# Reading a nanobody interface with a cytidyltransferase-like protein

The starting design was a 122-residue nanobody (VHH) that had no settled position on its target, a cytidyltransferase-like domain-containing protein from Eubacteriales. The target sequence given here may be only one domain of that protein.

Starting nanobody: EVQLVESGGGVVQPGGSLRLSCAASGFIVGGYTMYWYRQAAGIERELIASINPKGIITYVDSVKGRFTISRDNSENTMYLQMNSLRAEDTGLYYCARQPDDELVWLRDYLYWGQGTLVTVSS

Target: MAKKFLGTVILPGMFDPVTTGHMNSLKYLSERSDKVYAVIMTLKSEEQNRWIPSETMKRLIEAAIADEKLDNVSVYIESEGWLAHSIETLGADGVARSFHPTINIEKEVELIQSVIELGIPLHLIPSHLELRSSHIRWLSEEQLMDEFKEQVPASVYRYIQENIG

Backbone model:
Amino acid sequence: MAKKFLGTVILPGMFDPVTTGHMNSLKYLSERSDKVYAVIMTLKSEEQNRWIPSETMKRLIEAAIADEKLDNVSVYIESEGWLAHSIETLGADGVARSFHPTINIEKEVELIQSVIELGIPLHLIPSHLELRSSHIRWLSEEQLMDEFKEQVPASVYRYIQENIG
Amino acid sequence: EVQLVESGGGVVQPGGSLRLSCAASGFIVGGYTMYWYRQAAGIERELIASINPKGIITYVDSVKGRFTISRDNSENTMYLQMNSLRAEDTGLYYCARQPDDELVWLRDYLYWGQGTLVTVSS
């Protein structure tokens, strides 16, 4: 039996919407961690600007987690917008981040530095070349539903069809 | 390389009109919440208008009814139509974009243009 060396790990993001790329990251972490939290980072001042409300997105991610049988993955909504708050509240041993091929290097350095200042390990995990959430939002607004059907969980696709598109 | 380039600023008399443009590159405007901010000398930047991917628009009370935000996804450009301009509208006008979804937890997470100067004087 493989040892779960990452302990409790969090994967913060906007998840607006969650993508199959995000779900692949959660699965990767699930196999290597005792516990994984998908942390929906939502600033109170920006909640009204979310494409899908954070509470709705939580339920949709939970459905996707159940579909993939990721028994050690949960969803947490961080409404204060502070990564340090999530780390303390959830007892995180580390923070995970997907390494993207089109990284803005300056912003990435700022992110890495902010985590270093919190004194917690940062785990860079594999990323996949998939559509970003912002591109999915745009495709939906352009009525191009088929272009992203395979890029989101089925629960998310159905929600978008019924409530947005 | 996200870039935002404002244009259309200038000198105008009170009661006049200006139309600002924010040309975007490196991303698709319609997939993000976009903002207009302004900054008068010696004051912090003030959010004045926003438009989200669903087309939901907000304005600060001081510009409501006078300013109109819009976007043209085919031109990848956001606009601010400013009517009935007042001396207190003088300042640098910035467009901004919401953070990358993956960087939402950084403290300084908006993308900013360079600003375009609007001067309202008689």

Every structure and outcome below reflects how a prediction model saw the interface, and none comes from a laboratory measurement. Residues are numbered sequentially along each chain, with no antibody numbering scheme. At each step a script made one mutation in the parent sequence, meaning the best nanobody so far, and the variant was compared with that parent.

## 1. D100T

D100T, in the nanobody's CDR3, was predicted to bind worse than the starting design. Threonine removed a negative charge and put a branch next to the backbone. Either change could have mattered, but neither nanobody was placed reliably enough to tie the loss to a contact.

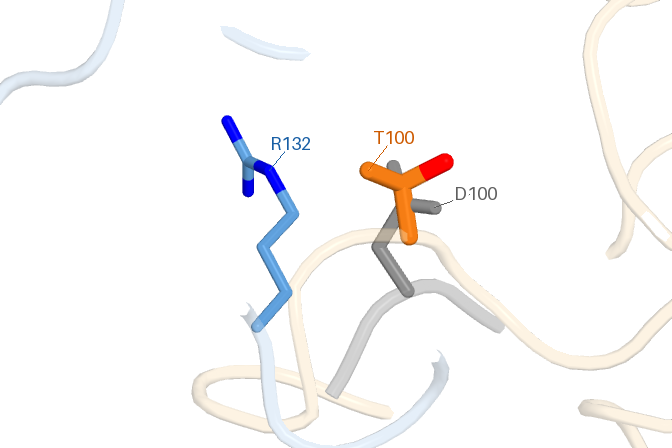
Close-up of D100T with target R132, showing the old side chain in gray, the new one in orange and the target in blue. Here and below, any dashes link polar atoms that lie close in one sampled model; the text goes by what most predictions agree on, which may be fewer bonds.

## 2. N52Q

In CDR2, N52Q gave a poorer predicted binder. Glutamine kept the amide but carried it one methylene farther out, so reach or flexibility may matter here. With the binding mode uncertain both before and after, that remained a guess.

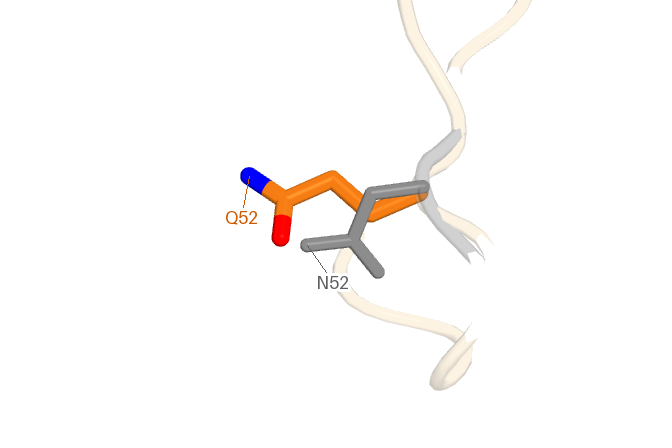
Close-up of N52Q, with the old binder laid onto the new pose and no target residue near enough to draw.

## 3. L103R

L103R was predicted to destabilize the complex. It exchanged a compact hydrocarbon in CDR3 for a long, positively charged side chain that is costly to take out of water. The position may suit less polar groups, although there was no dependable pose against which to check this.

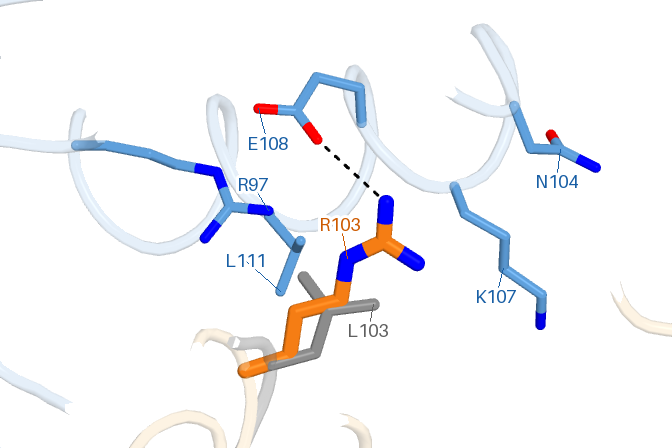
L103R shown with target residues R97, N104, K107, E108 and L111.

## 4. Y35N

The CDR1 mutation Y35N was predicted to bind worse. Asparagine can form hydrogen bonds, but it lacks both the reach of tyrosine and its broad aromatic face. The nanobody's placement stayed unresolved, so contacts could not show which property was missed.

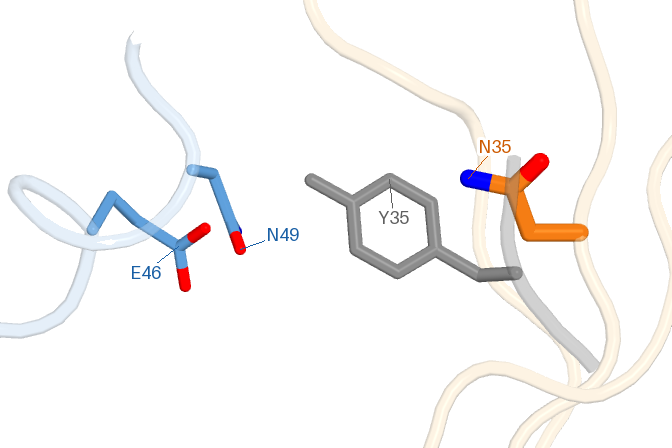
Y35N shown with target residues E46 and N49.

## 5. D101I

With D101I, the nanobody was a poorer predicted binder. A small CDR3 carboxylate became a branched, nonpolar side chain unable to form salt bridges or hydrogen bonds. The aspartate's charge may have been useful, though neither sequence gave a trustworthy view of a partner for it.

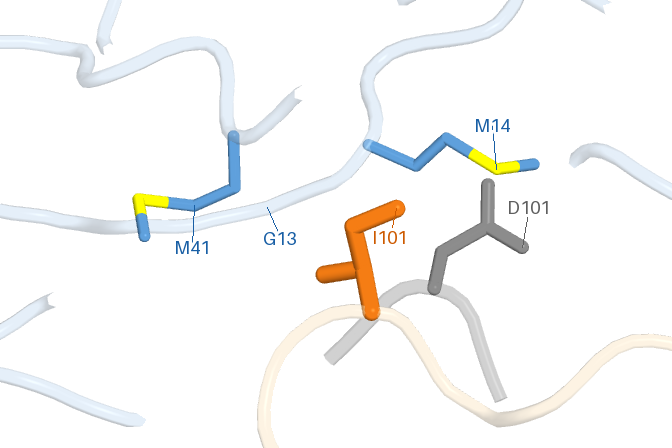
D101I with target G13, M14 and M41, the old binder superimposed on the new pose.

## 6. G31S

G31S left predicted binding about the same and was not carried forward. Serine added a small hydroxyl-bearing side chain to CDR1 and gave up some of glycine's backbone freedom. This appeared to be tolerated, but the nanobody still had no well-defined seat.

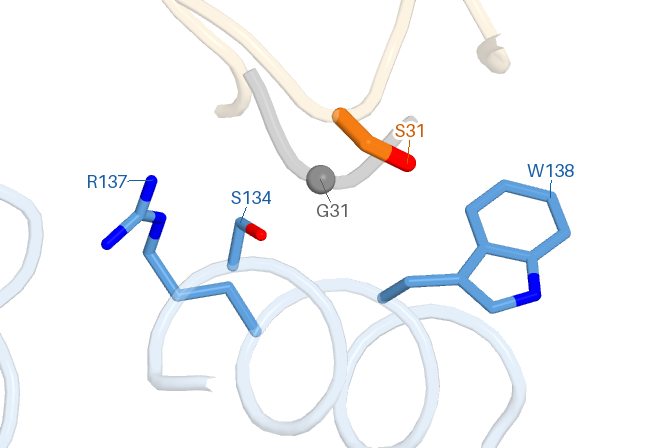
Close-up of G31S with target S134, R137 and W138.

## 7. G31E

At the same position, G31E was predicted to bind worse, and the starting design remained the parent sequence. Again there were no reliable contacts to inspect. Taken with the serine result, this suggested that a small addition was acceptable here, whereas glutamate's length or charge was not.

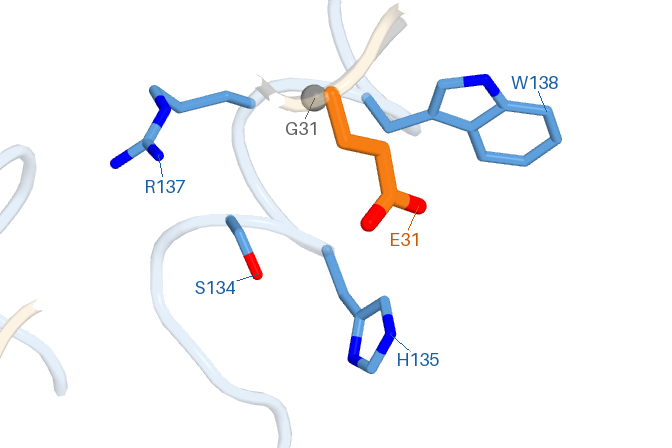
Close-up of G31E with target S134, H135, R137 and W138.

## 8. L103Y

L103Y was predicted to stabilize the complex and became the parent sequence. For the first time, the nanobody took up a well-defined pose. The new CDR3 tyrosine lay against target R97, on a strand, and the helical residues K107, E108 and L111. It also formed hydrogen bonds to target E108 and the backbone of N104.

Tyrosine suits such a mixed surface, since its ring can rest on leucine and on the hydrocarbon stems of charged residues while its hydroxyl meets polar groups. The positive charges of target R97 and K107 might also explain why arginine fared poorly in step 3.

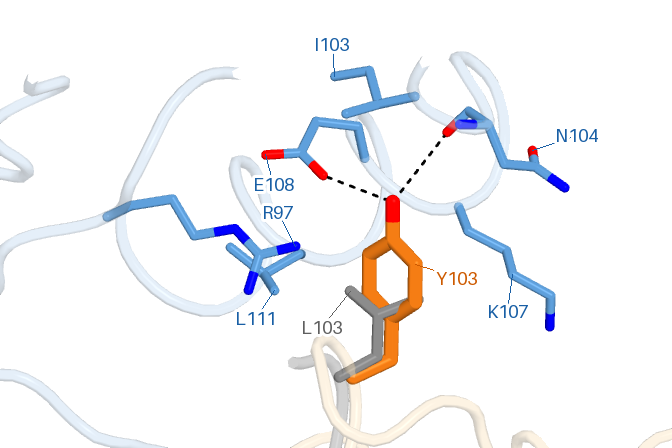
L103Y among target residues R97, I103, N104, K107, E108 and L111.

## 9. D101S

D101S made a far poorer predicted binder than the new parent sequence. Binder D101 had rested against target M14 and formed a salt bridge with R137, on a helix. With serine, the defined pose disappeared. A short, neutral side chain cannot replace that ion pair, so the salt bridge probably helped to hold CDR3 in place.

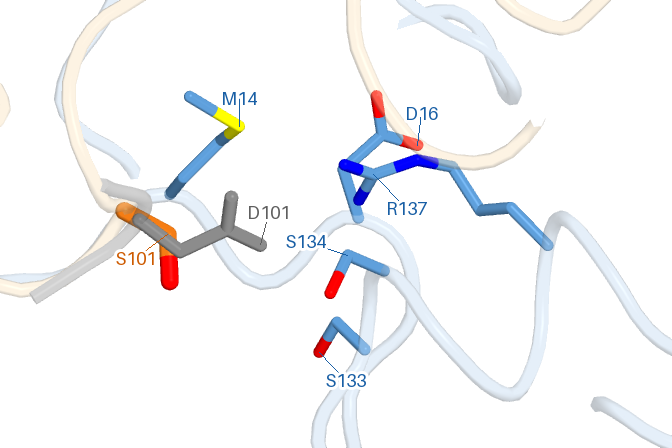
D101S shown with target M14, D16, S133, S134 and R137.

## 10. S50L

In CDR2, S50L was predicted to destabilize the complex. Binder S50 had made no consistent contact with the target, yet the leucine variant could no longer be placed with confidence. No lost contact of the serine explained this. Perhaps the larger side chain crowded neighboring nanobody residues.

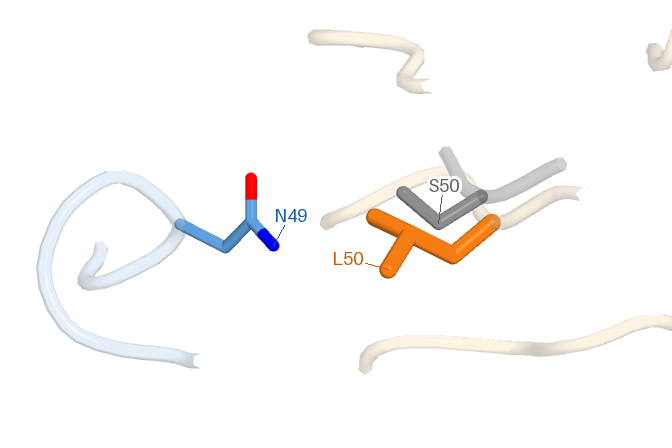
Close-up of S50L with target N49.

## 11. T33H

The T33H variant was predicted to bind much worse. In the parent sequence, this CDR1 threonine sat against N49 on a target helix, whereas histidine left the whole docking arrangement uncertain. A likely reading is that the imidazole ring was too large, or poorly shaped, for a space that accommodated a small branched residue.

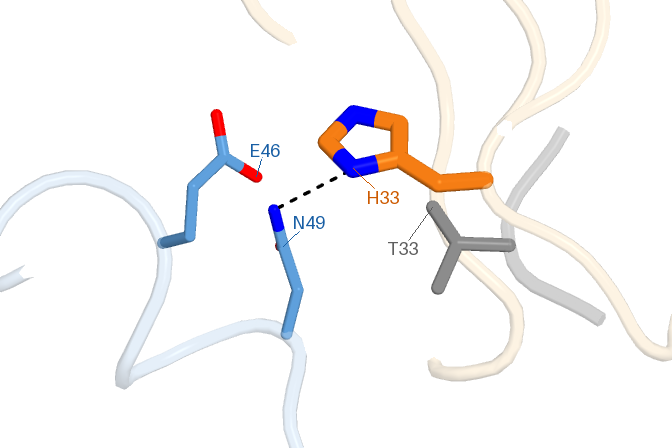
T33H shown with target residues E46 and N49.

## 12. V104I

V104I made no appreciable difference to predicted binding, so valine was kept. Both side chains at this CDR3 position touched target G13, M14 and M41. A patch of glycine and methionines suits an aliphatic residue, but isoleucine's extra carbon reached no new partner.

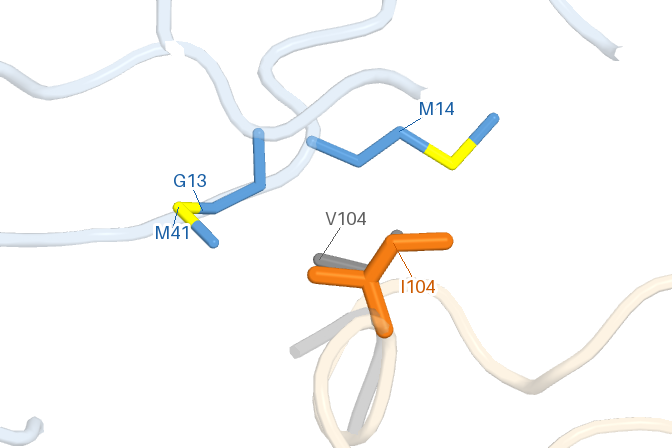
Close-up of V104I with target G13, M14 and M41.

## 13. D101E

D101E produced a poorer predicted binder. Where aspartate had contacted target M14 and paired with R137, glutamate gave no reliable pose despite carrying the same charge. The loss was smaller than with serine, which suggested that charge counted for something but that the carboxylate also had to sit at a suitable distance from the backbone.

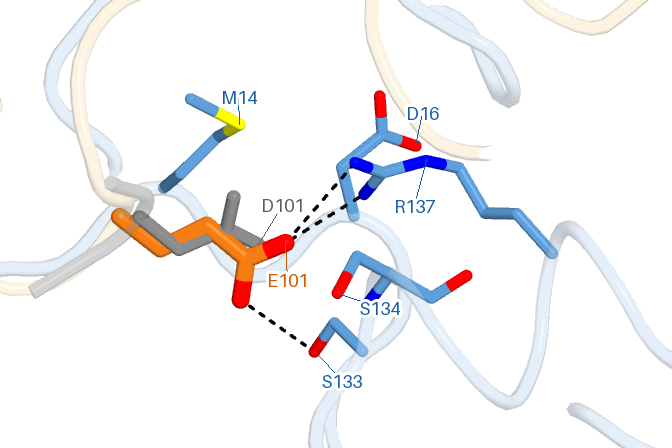
D101E shown with target M14, D16, S133, S134 and R137.

## 14. T33V

T33V was predicted to bind far better, and it joined L103Y in the parent sequence. Valine leaned on target N49 just as threonine had, and the new contacts appeared elsewhere. Binder N52 gained a hydrogen bond to the backbone of target N49, while in CDR3, Y103 reached target I103 and L106 met target E110.

Valine has nearly the shape of threonine, with a methyl in place of the hydroxyl. It may have preserved the fit that histidine upset while avoiding the cost of burying a polar group, allowing the other loops to settle more closely.

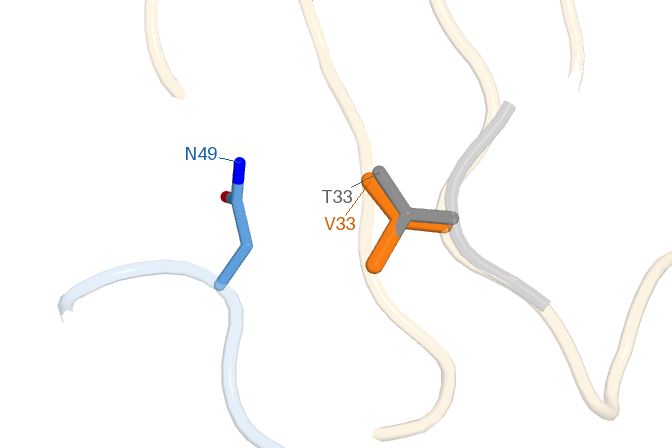
Close-up of T33V with target N49.

## 15. V104I

Tried on the parent sequence carrying T33V/L103Y, V104I was predicted to bind worse. Isoleucine kept contact with target M14 and M41 but lost G13. Binder N52 also lost its packing on target N49 and its hydrogen bond to that residue's backbone, and Y103 parted from target I103.

The same mutation had been neutral in step 12. A more closely seated interface may have had less room for the extra carbon, so tolerance in one background need not carry over to another.

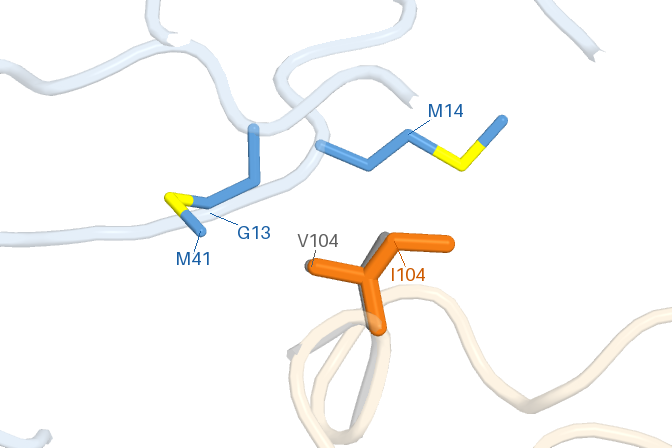
V104I shown with target residues G13, M14 and M41.

## 16. D101Y

D101Y was predicted to destabilize the complex. Tyrosine spread across target M14, M41 and E46, but the salt bridge to R137 was gone. Elsewhere, binder I28 picked up target H135, and binder Y35 and Y103 gained hydrogen bonds to target N49 and R97, respectively. Against that, binder N52 lost its packing and hydrogen bond with target N49, and binder E102 lost its backbone hydrogen bond to R97.

The added contacts apparently did not repay those losses. Isoleucine, serine, glutamate and tyrosine had now all fallen short of aspartate, consistent with a need for a short acidic side chain.

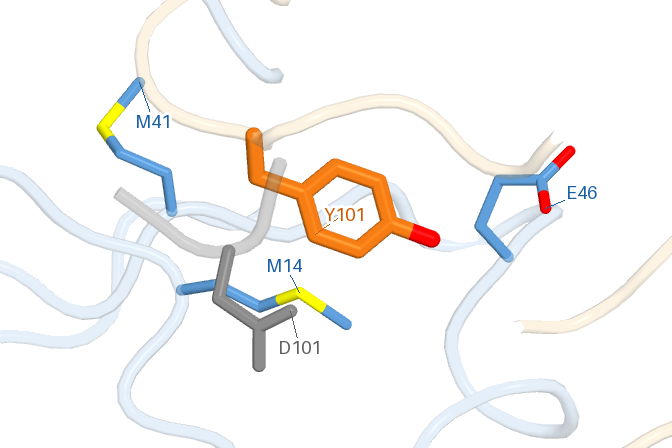
D101Y with target M14, M41 and E46, the old binder overlaid on the new pose.

## 17. K54R

The CDR2 mutation K54R gave a better predicted binder and was carried forward. Like lysine, arginine formed a hydrogen bond to the backbone of target W51 and lay against W51 and I164. Elsewhere, binder Y103 lost touch with target I103, so the contacts did not account for the gain. The flat guanidinium group might fit better beside tryptophan or offer better hydrogen-bond geometry.

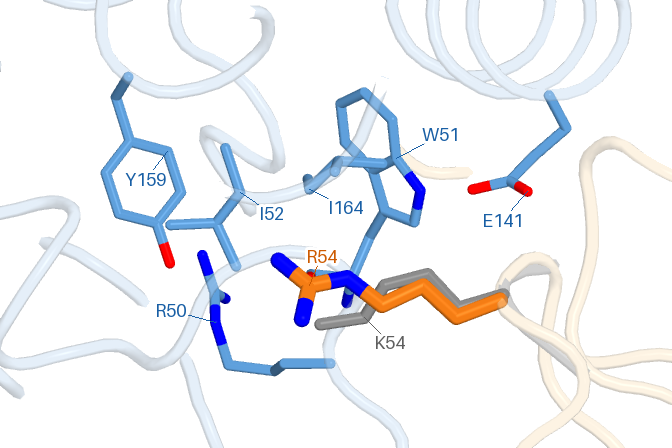
K54R among target residues R50, W51, I52, E141, Y159 and I164.

## 18. Y103F

With Y103F, predicted binding was essentially unchanged, and the parent sequence kept its tyrosine. Phenylalanine gave up the hydrogen bonds to target E108 and the N104 backbone, along with the L111 contact. It still lay against target N104, K107 and E108, and added R97 and I103. Nearby, binder D100 gained a salt bridge to target R132, and binder E102 met target H100 and I103.

Since both rings performed similarly, and leucine and arginine had done less well, the aromatic ring seemed to be the main requirement. The new contacts may also have offset the missing hydroxyl.

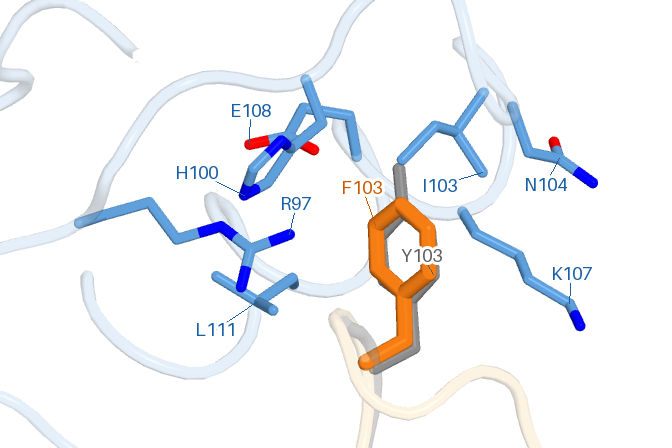
Y103F among target residues R97, H100, I103, N104, K107, E108 and L111.

## The resulting design

The best design carried T33V/K54R/L103Y. It was predicted to bind far better than the starting nanobody, with a confidently modelled interface.

Final nanobody: EVQLVESGGGVVQPGGSLRLSCAASGFIVGGYVMYWYRQAAGIERELIASINPRGIITYVDSVKGRFTISRDNSENTMYLQMNSLRAEDTGLYYCARQPDDEYVWLRDYLYWGQGTLVTVSS

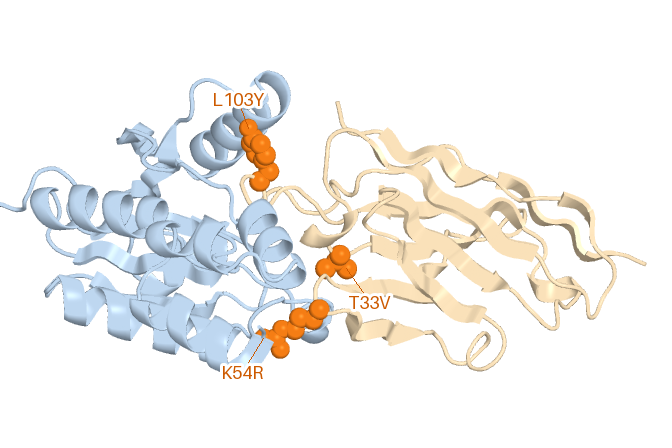
The whole final complex, with the target in pale blue, the binder in pale orange and the side chains changed by T33V/K54R/L103Y as orange spheres.

## What this target wants from a binder

The predictions favored a CDR3 with a nonpolar center, flanked by charged and polar groups. Binder position 103 did best with an aromatic ring against target N104, K107 and E108, and valine was the safer choice at 104, against target G13, M14 and M41. Position 101 favored aspartate, paired with target R137, over every alternative tried. On either side, binder D100 and E102 formed salt bridges with target K107 and R132, respectively.

The rest of that loop extended the interface, although its preferences went untested. Binder W105 lay against target P12, L83, L111 and V115 and formed a hydrogen bond to S114. Binder L106 covered target E110 and L111, and binder R107 rested on target W82. Binder Y109 and Y111 made hydrogen bonds to target E110 and K107, respectively.

CDR1 and CDR2 held the target's stretch from E46 to W51. Here the predictions favored a small, branched, nonpolar residue at binder position 33 and asparagine at 52, both facing target N49. They also favored tyrosine at 35, hydrogen-bonded to target E46, and arginine at 54, beside target W51 and I164. Binder I28, G31 and Y32 met the target helix bearing S134, R137 and W138.

The predictions argued against replacing the binder's D101, even with glutamate, and against threonine at 100, arginine at 103 or asparagine at 35. Added bulk was often costly too, as with glutamate at 31, histidine at 33, leucine at 50 and glutamine at 52. Once the pose was established, they favored mutations that roughly preserved a side chain's shape and kept its partners while adjusting its chemistry.